# Reading substitutions in a minibinder against a RelE/ParE family toxin

The starting design is a helical minibinder of 63 residues, and it has no reliably predicted way of sitting on its target, a bacterial RelE/ParE family toxin from a type II toxin-antitoxin system. All structures and binding effects described here are computed predictions, not experimental findings.

Target sequence: MTFRVLFTKKAREMLRSISDRRIRAQIIQRVEKLAEEPEKQGKPLGSELAGYRSIRAVGQRYRIIYRVDRDEVQVLIIAVGIRRDRHRRDVYRLAQRLIQMGLLPPQNGGGQL

Starting design: MEYFEKKAKFMSLSELKDYVELTDSAKDDPNFSEEERERARELYKLFRRYYRRKRRREERRRQ

Each variant is made from the running best and compared with it, beginning with the starting design. Substitutions are always in the binder.

## 1. E15Q

Q: E15 lies in binder helix 2, with no contacts that can yet be assigned. Does E15Q disrupt association with the target?

A: No, predicted association is about the same. Removing the charge leaves the binder's placement uncertain, and the starting design stays.

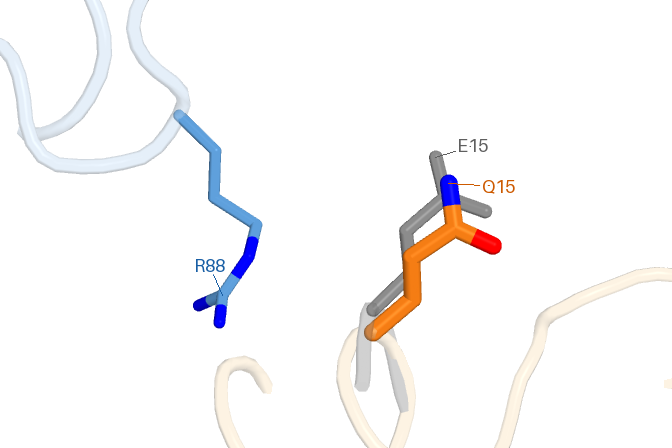
E15Q near target R88, with the old side chain in gray, the new one in orange and target residues in blue. Throughout, dashed lines are the polar contacts of just the one model drawn; only those that persist from model to model count as bonds in the text.

## 2. S25A

Q: S25, also in helix 2, likewise has no assignable partner. Is S25A affinity-enhancing, affinity-reducing or affinity-neutral?

A: Affinity-enhancing, by prediction. The binder now takes a defined position, with A25 against target K9 and K10. Alanine favors helices and probably suits the hydrocarbon stems of these lysines better than serine does. This variant becomes the running best.

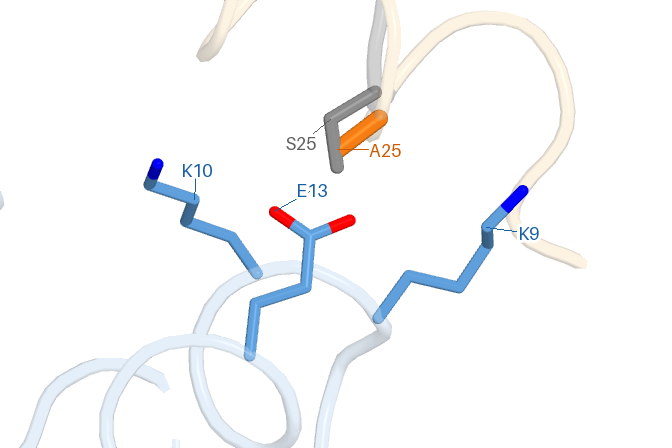
S25A with target K9, K10 and E13.

## 3. Y19V/L43E

Q: Y19 in helix 2 rests on target R97 and M101, and L43 in helix 3 also meets M101. Can Y19V/L43E be regarded as beneficial for engagement?

A: No, it is predicted to be detrimental, and the placement becomes uncertain. Losing the ring or putting a charge beside methionine could each spoil nonpolar packing.

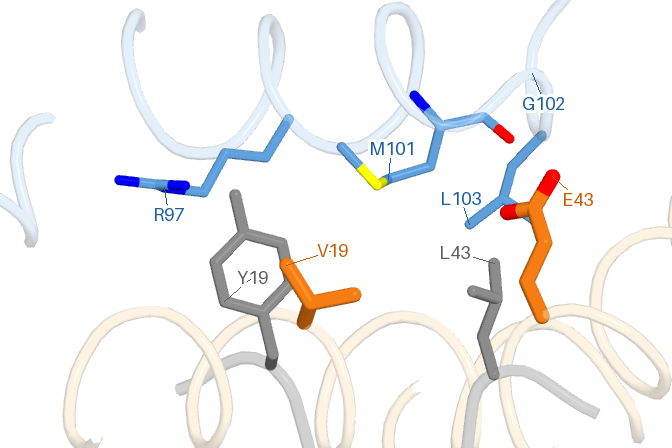
Y19V/L43E with target R97, M101, G102 and L103.

## 4. F4L

Q: F4 reaches from helix 1 to target Q100 and M101. Does F4L disrupt association?

A: Yes, modelled association is disrupted, and no dependable arrangement remains. Leucine is still hydrophobic, which suggests that the reach or flat shape of the ring matters.

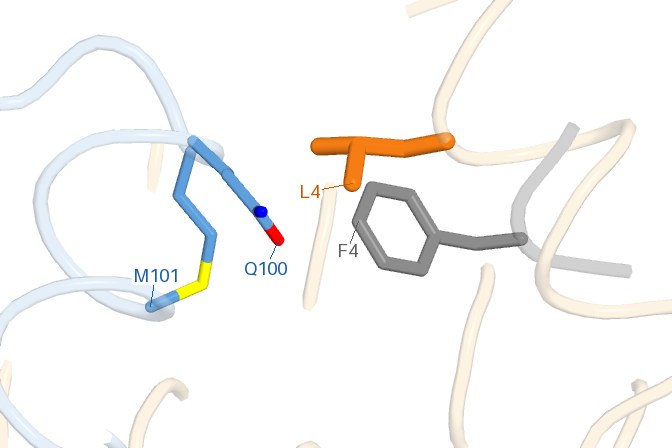
F4L with target Q100 and M101.

## 5. D29M

Q: D29, in the loop after helix 2, lies against target T8 and K9 and hydrogen-bonds to the K9 backbone. Does D29M enhance affinity, reduce it or leave it alone?

A: It greatly reduces predicted affinity, leaving the binder without a clear position. Methionine is a poor replacement for aspartate as a hydrogen-bond acceptor, so the loop probably loses an anchor.

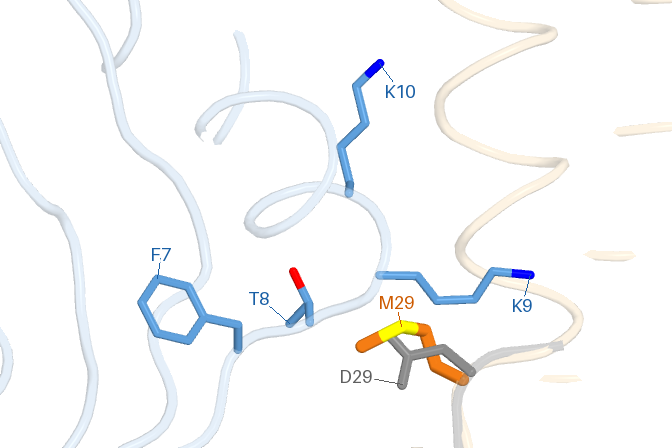
D29M laid onto the earlier design's pose, with target F7, T8, K9 and K10.

## 6. F4Y/L22M

Q: F4 touches target Q100 and M101, while L22 in helix 2 sits among target K10, R97, L98 and M101. Is F4Y/L22M beneficial for engagement?

A: No, it is computed to be detrimental, and the complex is poorly defined. The added hydroxyl or the more flexible methionine might fit less well, but their effects cannot be separated.

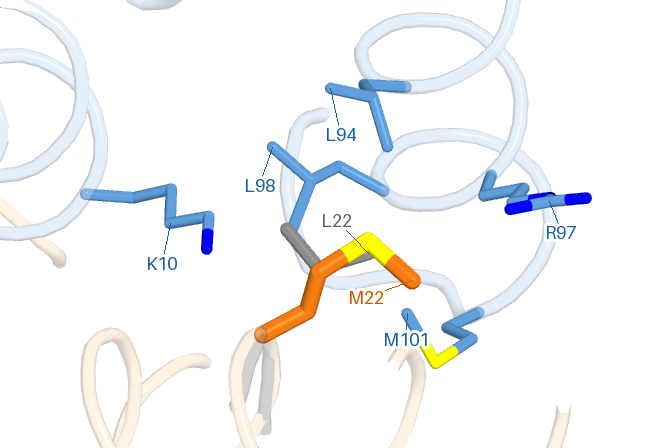
L22M with target K10, L94, R97, L98 and M101.

## 7. F4Q/K45P

Q: F4 leans on target Q100 and M101, whereas K45 in helix 3 has no consistent target partner. Does F4Q/K45P disrupt association?

A: Yes, predicted association is disrupted, and the binder cannot be placed reliably. Glutamine removes the ring, as leucine did, and proline may distort helix 3. Either could be responsible.

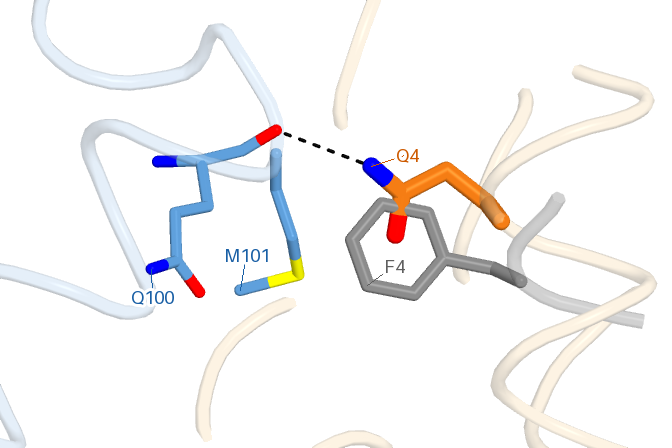
F4Q with target Q100 and M101.

## 8. L43V

Q: L43 contacts target M101 from helix 3. How would you categorise L43V: affinity-enhancing, affinity-reducing or affinity-neutral?

A: Affinity-reducing in the prediction, with no settled placement. Valine is shorter and less at home in a helix, so it may fail to reach the methionine.

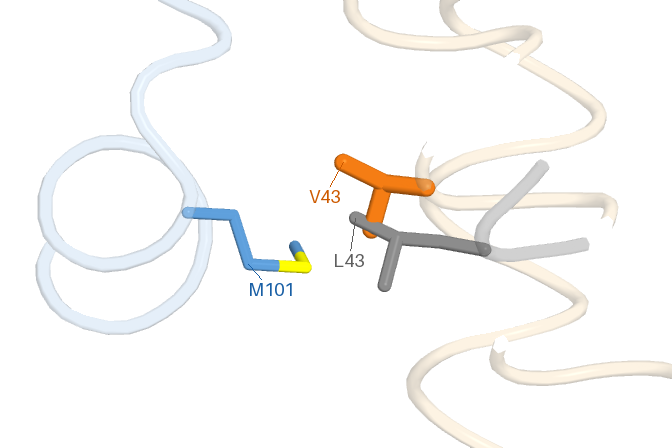
L43V with target M101.

## 9. D18Q/N31S

Q: D18 in helix 2 forms salt bridges with target R88 and R89. N31, in the binder's loop, hydrogen-bonds to the backbone of target F7 and touches target L76. Does D18Q/N31S benefit engagement?

A: No, it is predicted to be strongly detrimental, and the binding position becomes unclear. Glutamine gives up the charge, and serine may be too short to reach the target's strand. This pair does not show which matters more.

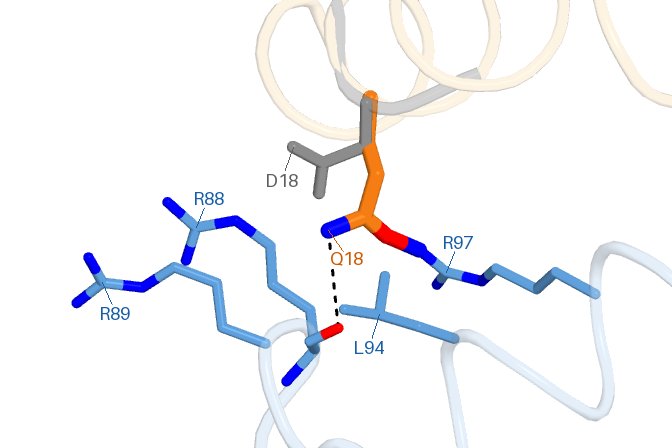
D18Q with target R88, R89, L94 and R97.

## 10. A40I

Q: A40 in helix 3 sits against target L103. Does A40I disrupt association?

A: Yes, modelled association is severely disrupted, with no trustworthy arrangement. A larger hydrophobic group helps only where there is room, and isoleucine probably crowds L103 or the binder's own helices.

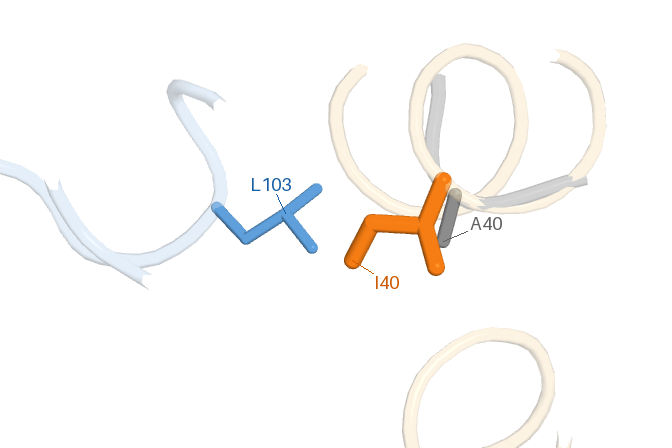
A40I laid onto the earlier design's pose, with target L103.

## 11. F47I

Q: F47 in helix 3 only grazes target M101. Is F47I enhancing, reducing or neutral for affinity?

A: It reduces computed affinity and leaves the placement in doubt. So light a contact does not explain the result, though the ring may support the binder's own fold.

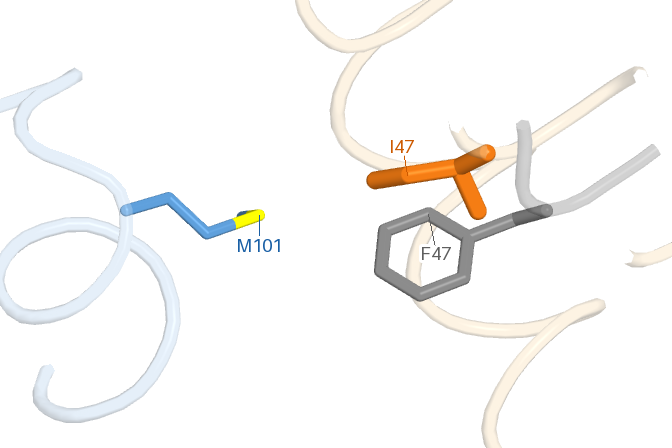
F47I with target M101.

## 12. T23I

Q: T23 in helix 2 also lies against target M101. Can T23I be regarded as beneficial?

A: No, it is highly detrimental to predicted engagement, and the binder loses its defined position. Isoleucine replaces a hydroxyl with a bulkier nonpolar group, perhaps overfilling the space beside the methionine.

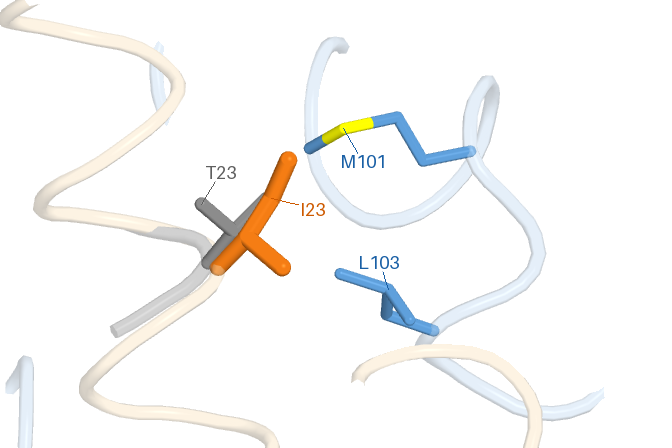
T23I with target M101 and L103.

## 13. L22D

Q: L22 nestles among target K10, R97, L98 and M101. Does L22D disrupt association?

A: No, predicted association is essentially unaffected. D22 forms a salt bridge with target R97, and binder D18 gains packing against target R88. Charge pairing in this basic region plausibly offsets the lost hydrophobic contact. The running best still carries only S25A.

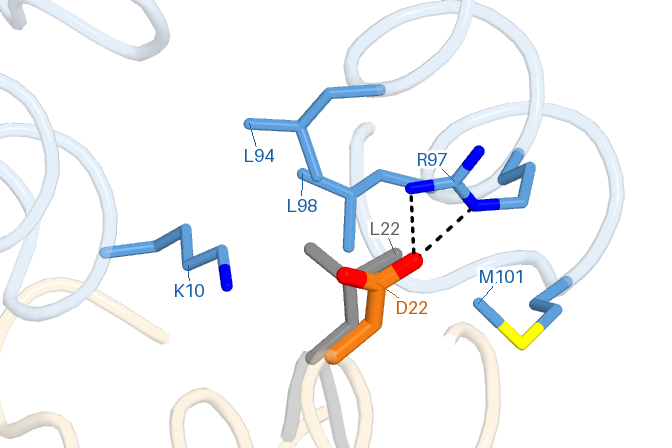
L22D with target K10, L94, R97, L98 and M101.

## 14. D18I

Q: D18 pairs its charge with target R88 and R89. Is D18I affinity-enhancing, affinity-reducing or affinity-neutral?

A: Affinity-enhancing, as modelled. I18 lies against target R88, R89 and R97. Binder E15 gains salt bridges with R88 and R97, and binder E21 with R89, while binder R39 loses contact with target M101. Isoleucine probably covers the arginines' nonpolar stems while the glutamates take over their charged tips. The running best is now S25A/D18I.

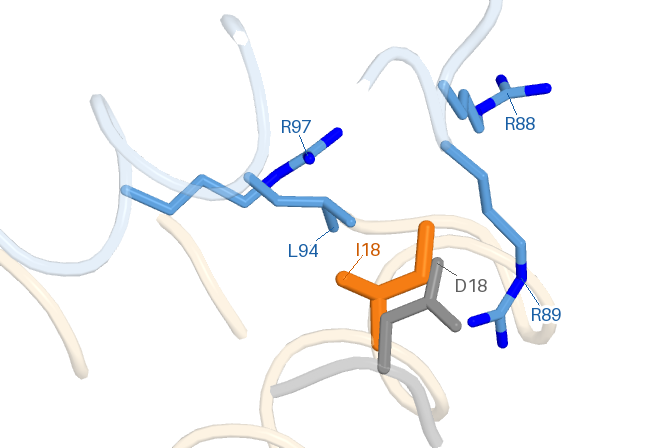
D18I with target R88, R89, L94 and R97.

## 15. E15K

Q: E15 now makes salt bridges with target R88 and R97. Is E15K beneficial for engagement?

A: No, it is predicted to be very detrimental, and no clear binding arrangement emerges. Reversing the charge likely turns attraction to the arginines into repulsion.

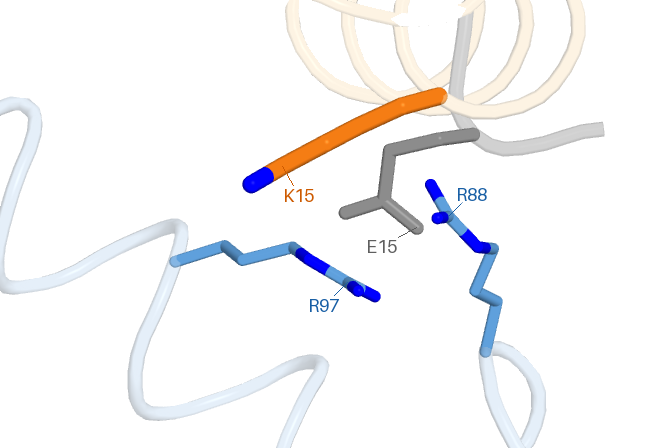
E15K with target R88 and R97.

## 16. Y19W

Q: Y19 rests against R97 and M101 on a target helix. Does Y19W disrupt association?

A: Yes, computed association is badly disrupted. W19 keeps the same partners, but binder F32 loses contact with target P105. The larger ring may shift the binder, although the contacts alone do not account for so large a drop.

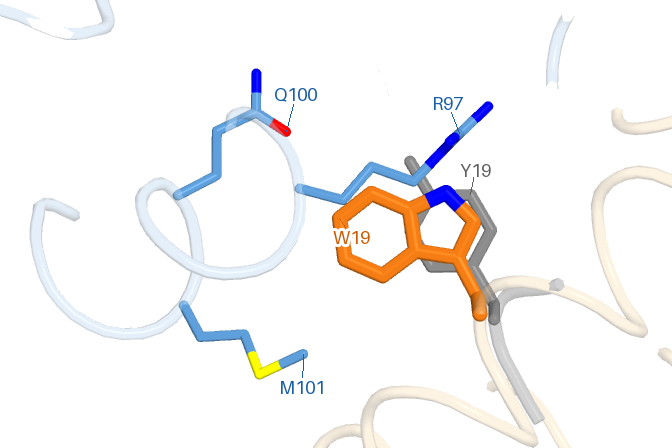
Y19W with target R97, Q100 and M101.

## 17. E15L

Q: E15 pairs with target R88 and R97. Does E15L enhance affinity, reduce it or leave it alone?

A: It sharply reduces predicted affinity, and the placement becomes unreliable. Leucine adds no positive charge, so losing the salt bridges may be costly in itself. E15Q was probably tolerated because the starting design had no established bridges to lose.

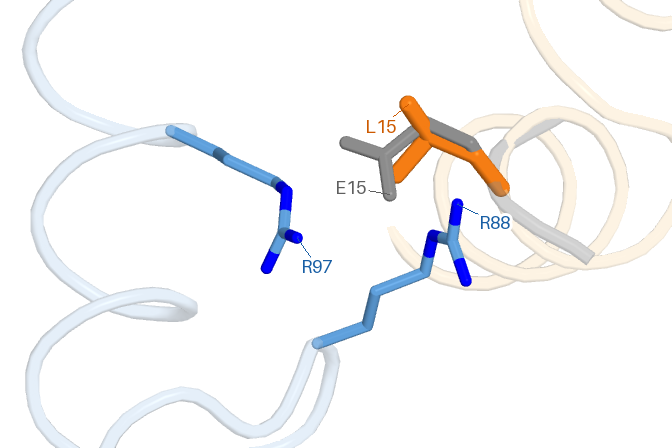
E15L laid onto the earlier design's pose, with target R88 and R97.

## 18. E21P/A25I

Q: In helix 2, E21 forms a salt bridge with target R89, and A25 touches target K10. Can E21P/A25I be regarded as beneficial?

A: No, it is strongly detrimental to modelled engagement, leaving the complex ill defined. Proline removes the charge and may kink the helix, while isoleucine may crowd the lysine. Neither can be singled out.

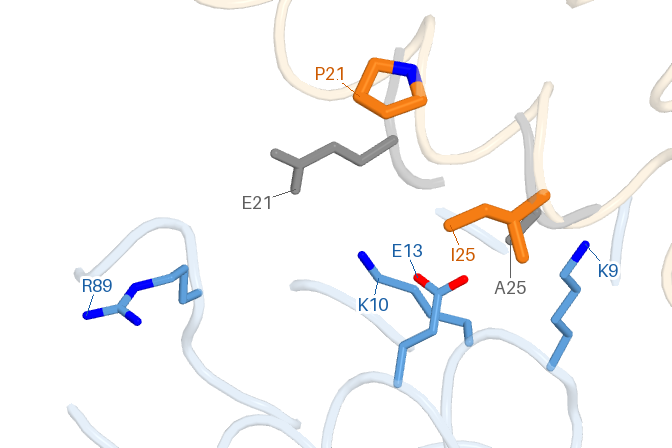
E21P/A25I with target K9, K10, E13 and R89.

## 19. S14D/E36A

Q: S14 in helix 2 brushes target R88, and E36 in helix 3 skims the target stretch from G102 to P106. Does S14D/E36A disrupt association?

A: No, predicted association is greatly promoted. D14 still meets R88 only lightly, A36 settles against target L103, and binder F32 gains contact with target T8. Alanine may let this largely nonpolar stretch come closer, and aspartate may add attraction to the arginines, but neither substitution is tested alone. Both join the running best.

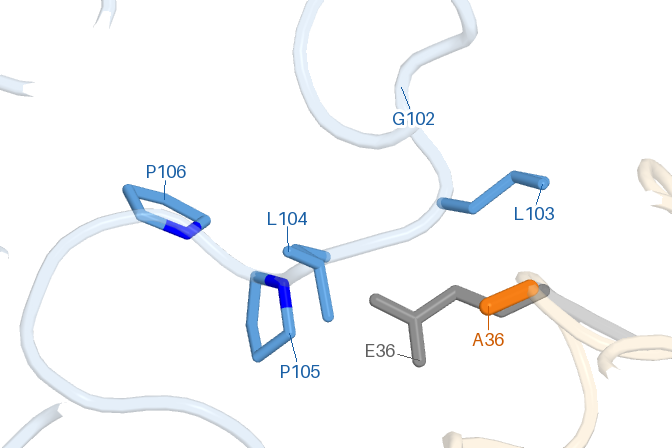
E36A with target G102, L103, L104, P105 and P106.

## The final design

The best design overall carries S14D/D18I/S25A/E36A. It is predicted to engage the target far better than the starting design, and its interface is modelled with confidence.

Final sequence: MEYFEKKAKFMSLDELKIYVELTDAAKDDPNFSEEARERARELYKLFRRYYRRKRRREERRRQ

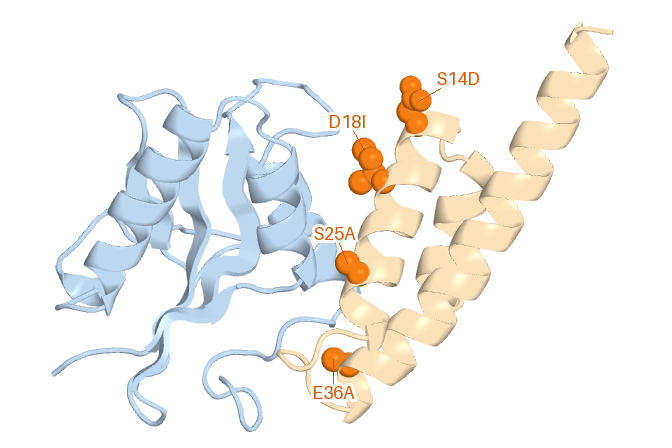
The whole final complex, with the target in pale blue, the binder in pale orange and the side chains that differ from the start as orange spheres.

## What this target wants from a binder

Along the target's basic surface, the predictions favor acidic side chains around a nonpolar center. Binder I18 lies against target R88, R89 and R97, while binder E15 pairs with R88 and R97, and binder E21 with target K10 and R89. Further along helix 2, a small A25 fits against target K9 and K10, and binder D28 pairs with K9. Binder position 22 accepts leucine or aspartate about equally.

Around target M101, they favor keeping binder F4, Y19, T23 and L43, along with nearby F47. Shape appears to matter, since even the conservative F4L, Y19W and L43V weaken predicted binding. Facing target L103, they favor alanine at binder position 40 and probably at 36, whose effect cannot be separated from that of S14D.

In the binder's loop, the favored design keeps D29 and N31 for hydrogen bonds to the backbone of target K9 and F7, respectively, and the aromatic F32 against target T8, L103 and L104.

The predictions argue against a positive or nonpolar residue at binder position 15, added bulk at 19, 23 or 40, and loss of the hydrogen bond from 29. Prolines within the helices also look unfavorable, though they appear only alongside other substitutions.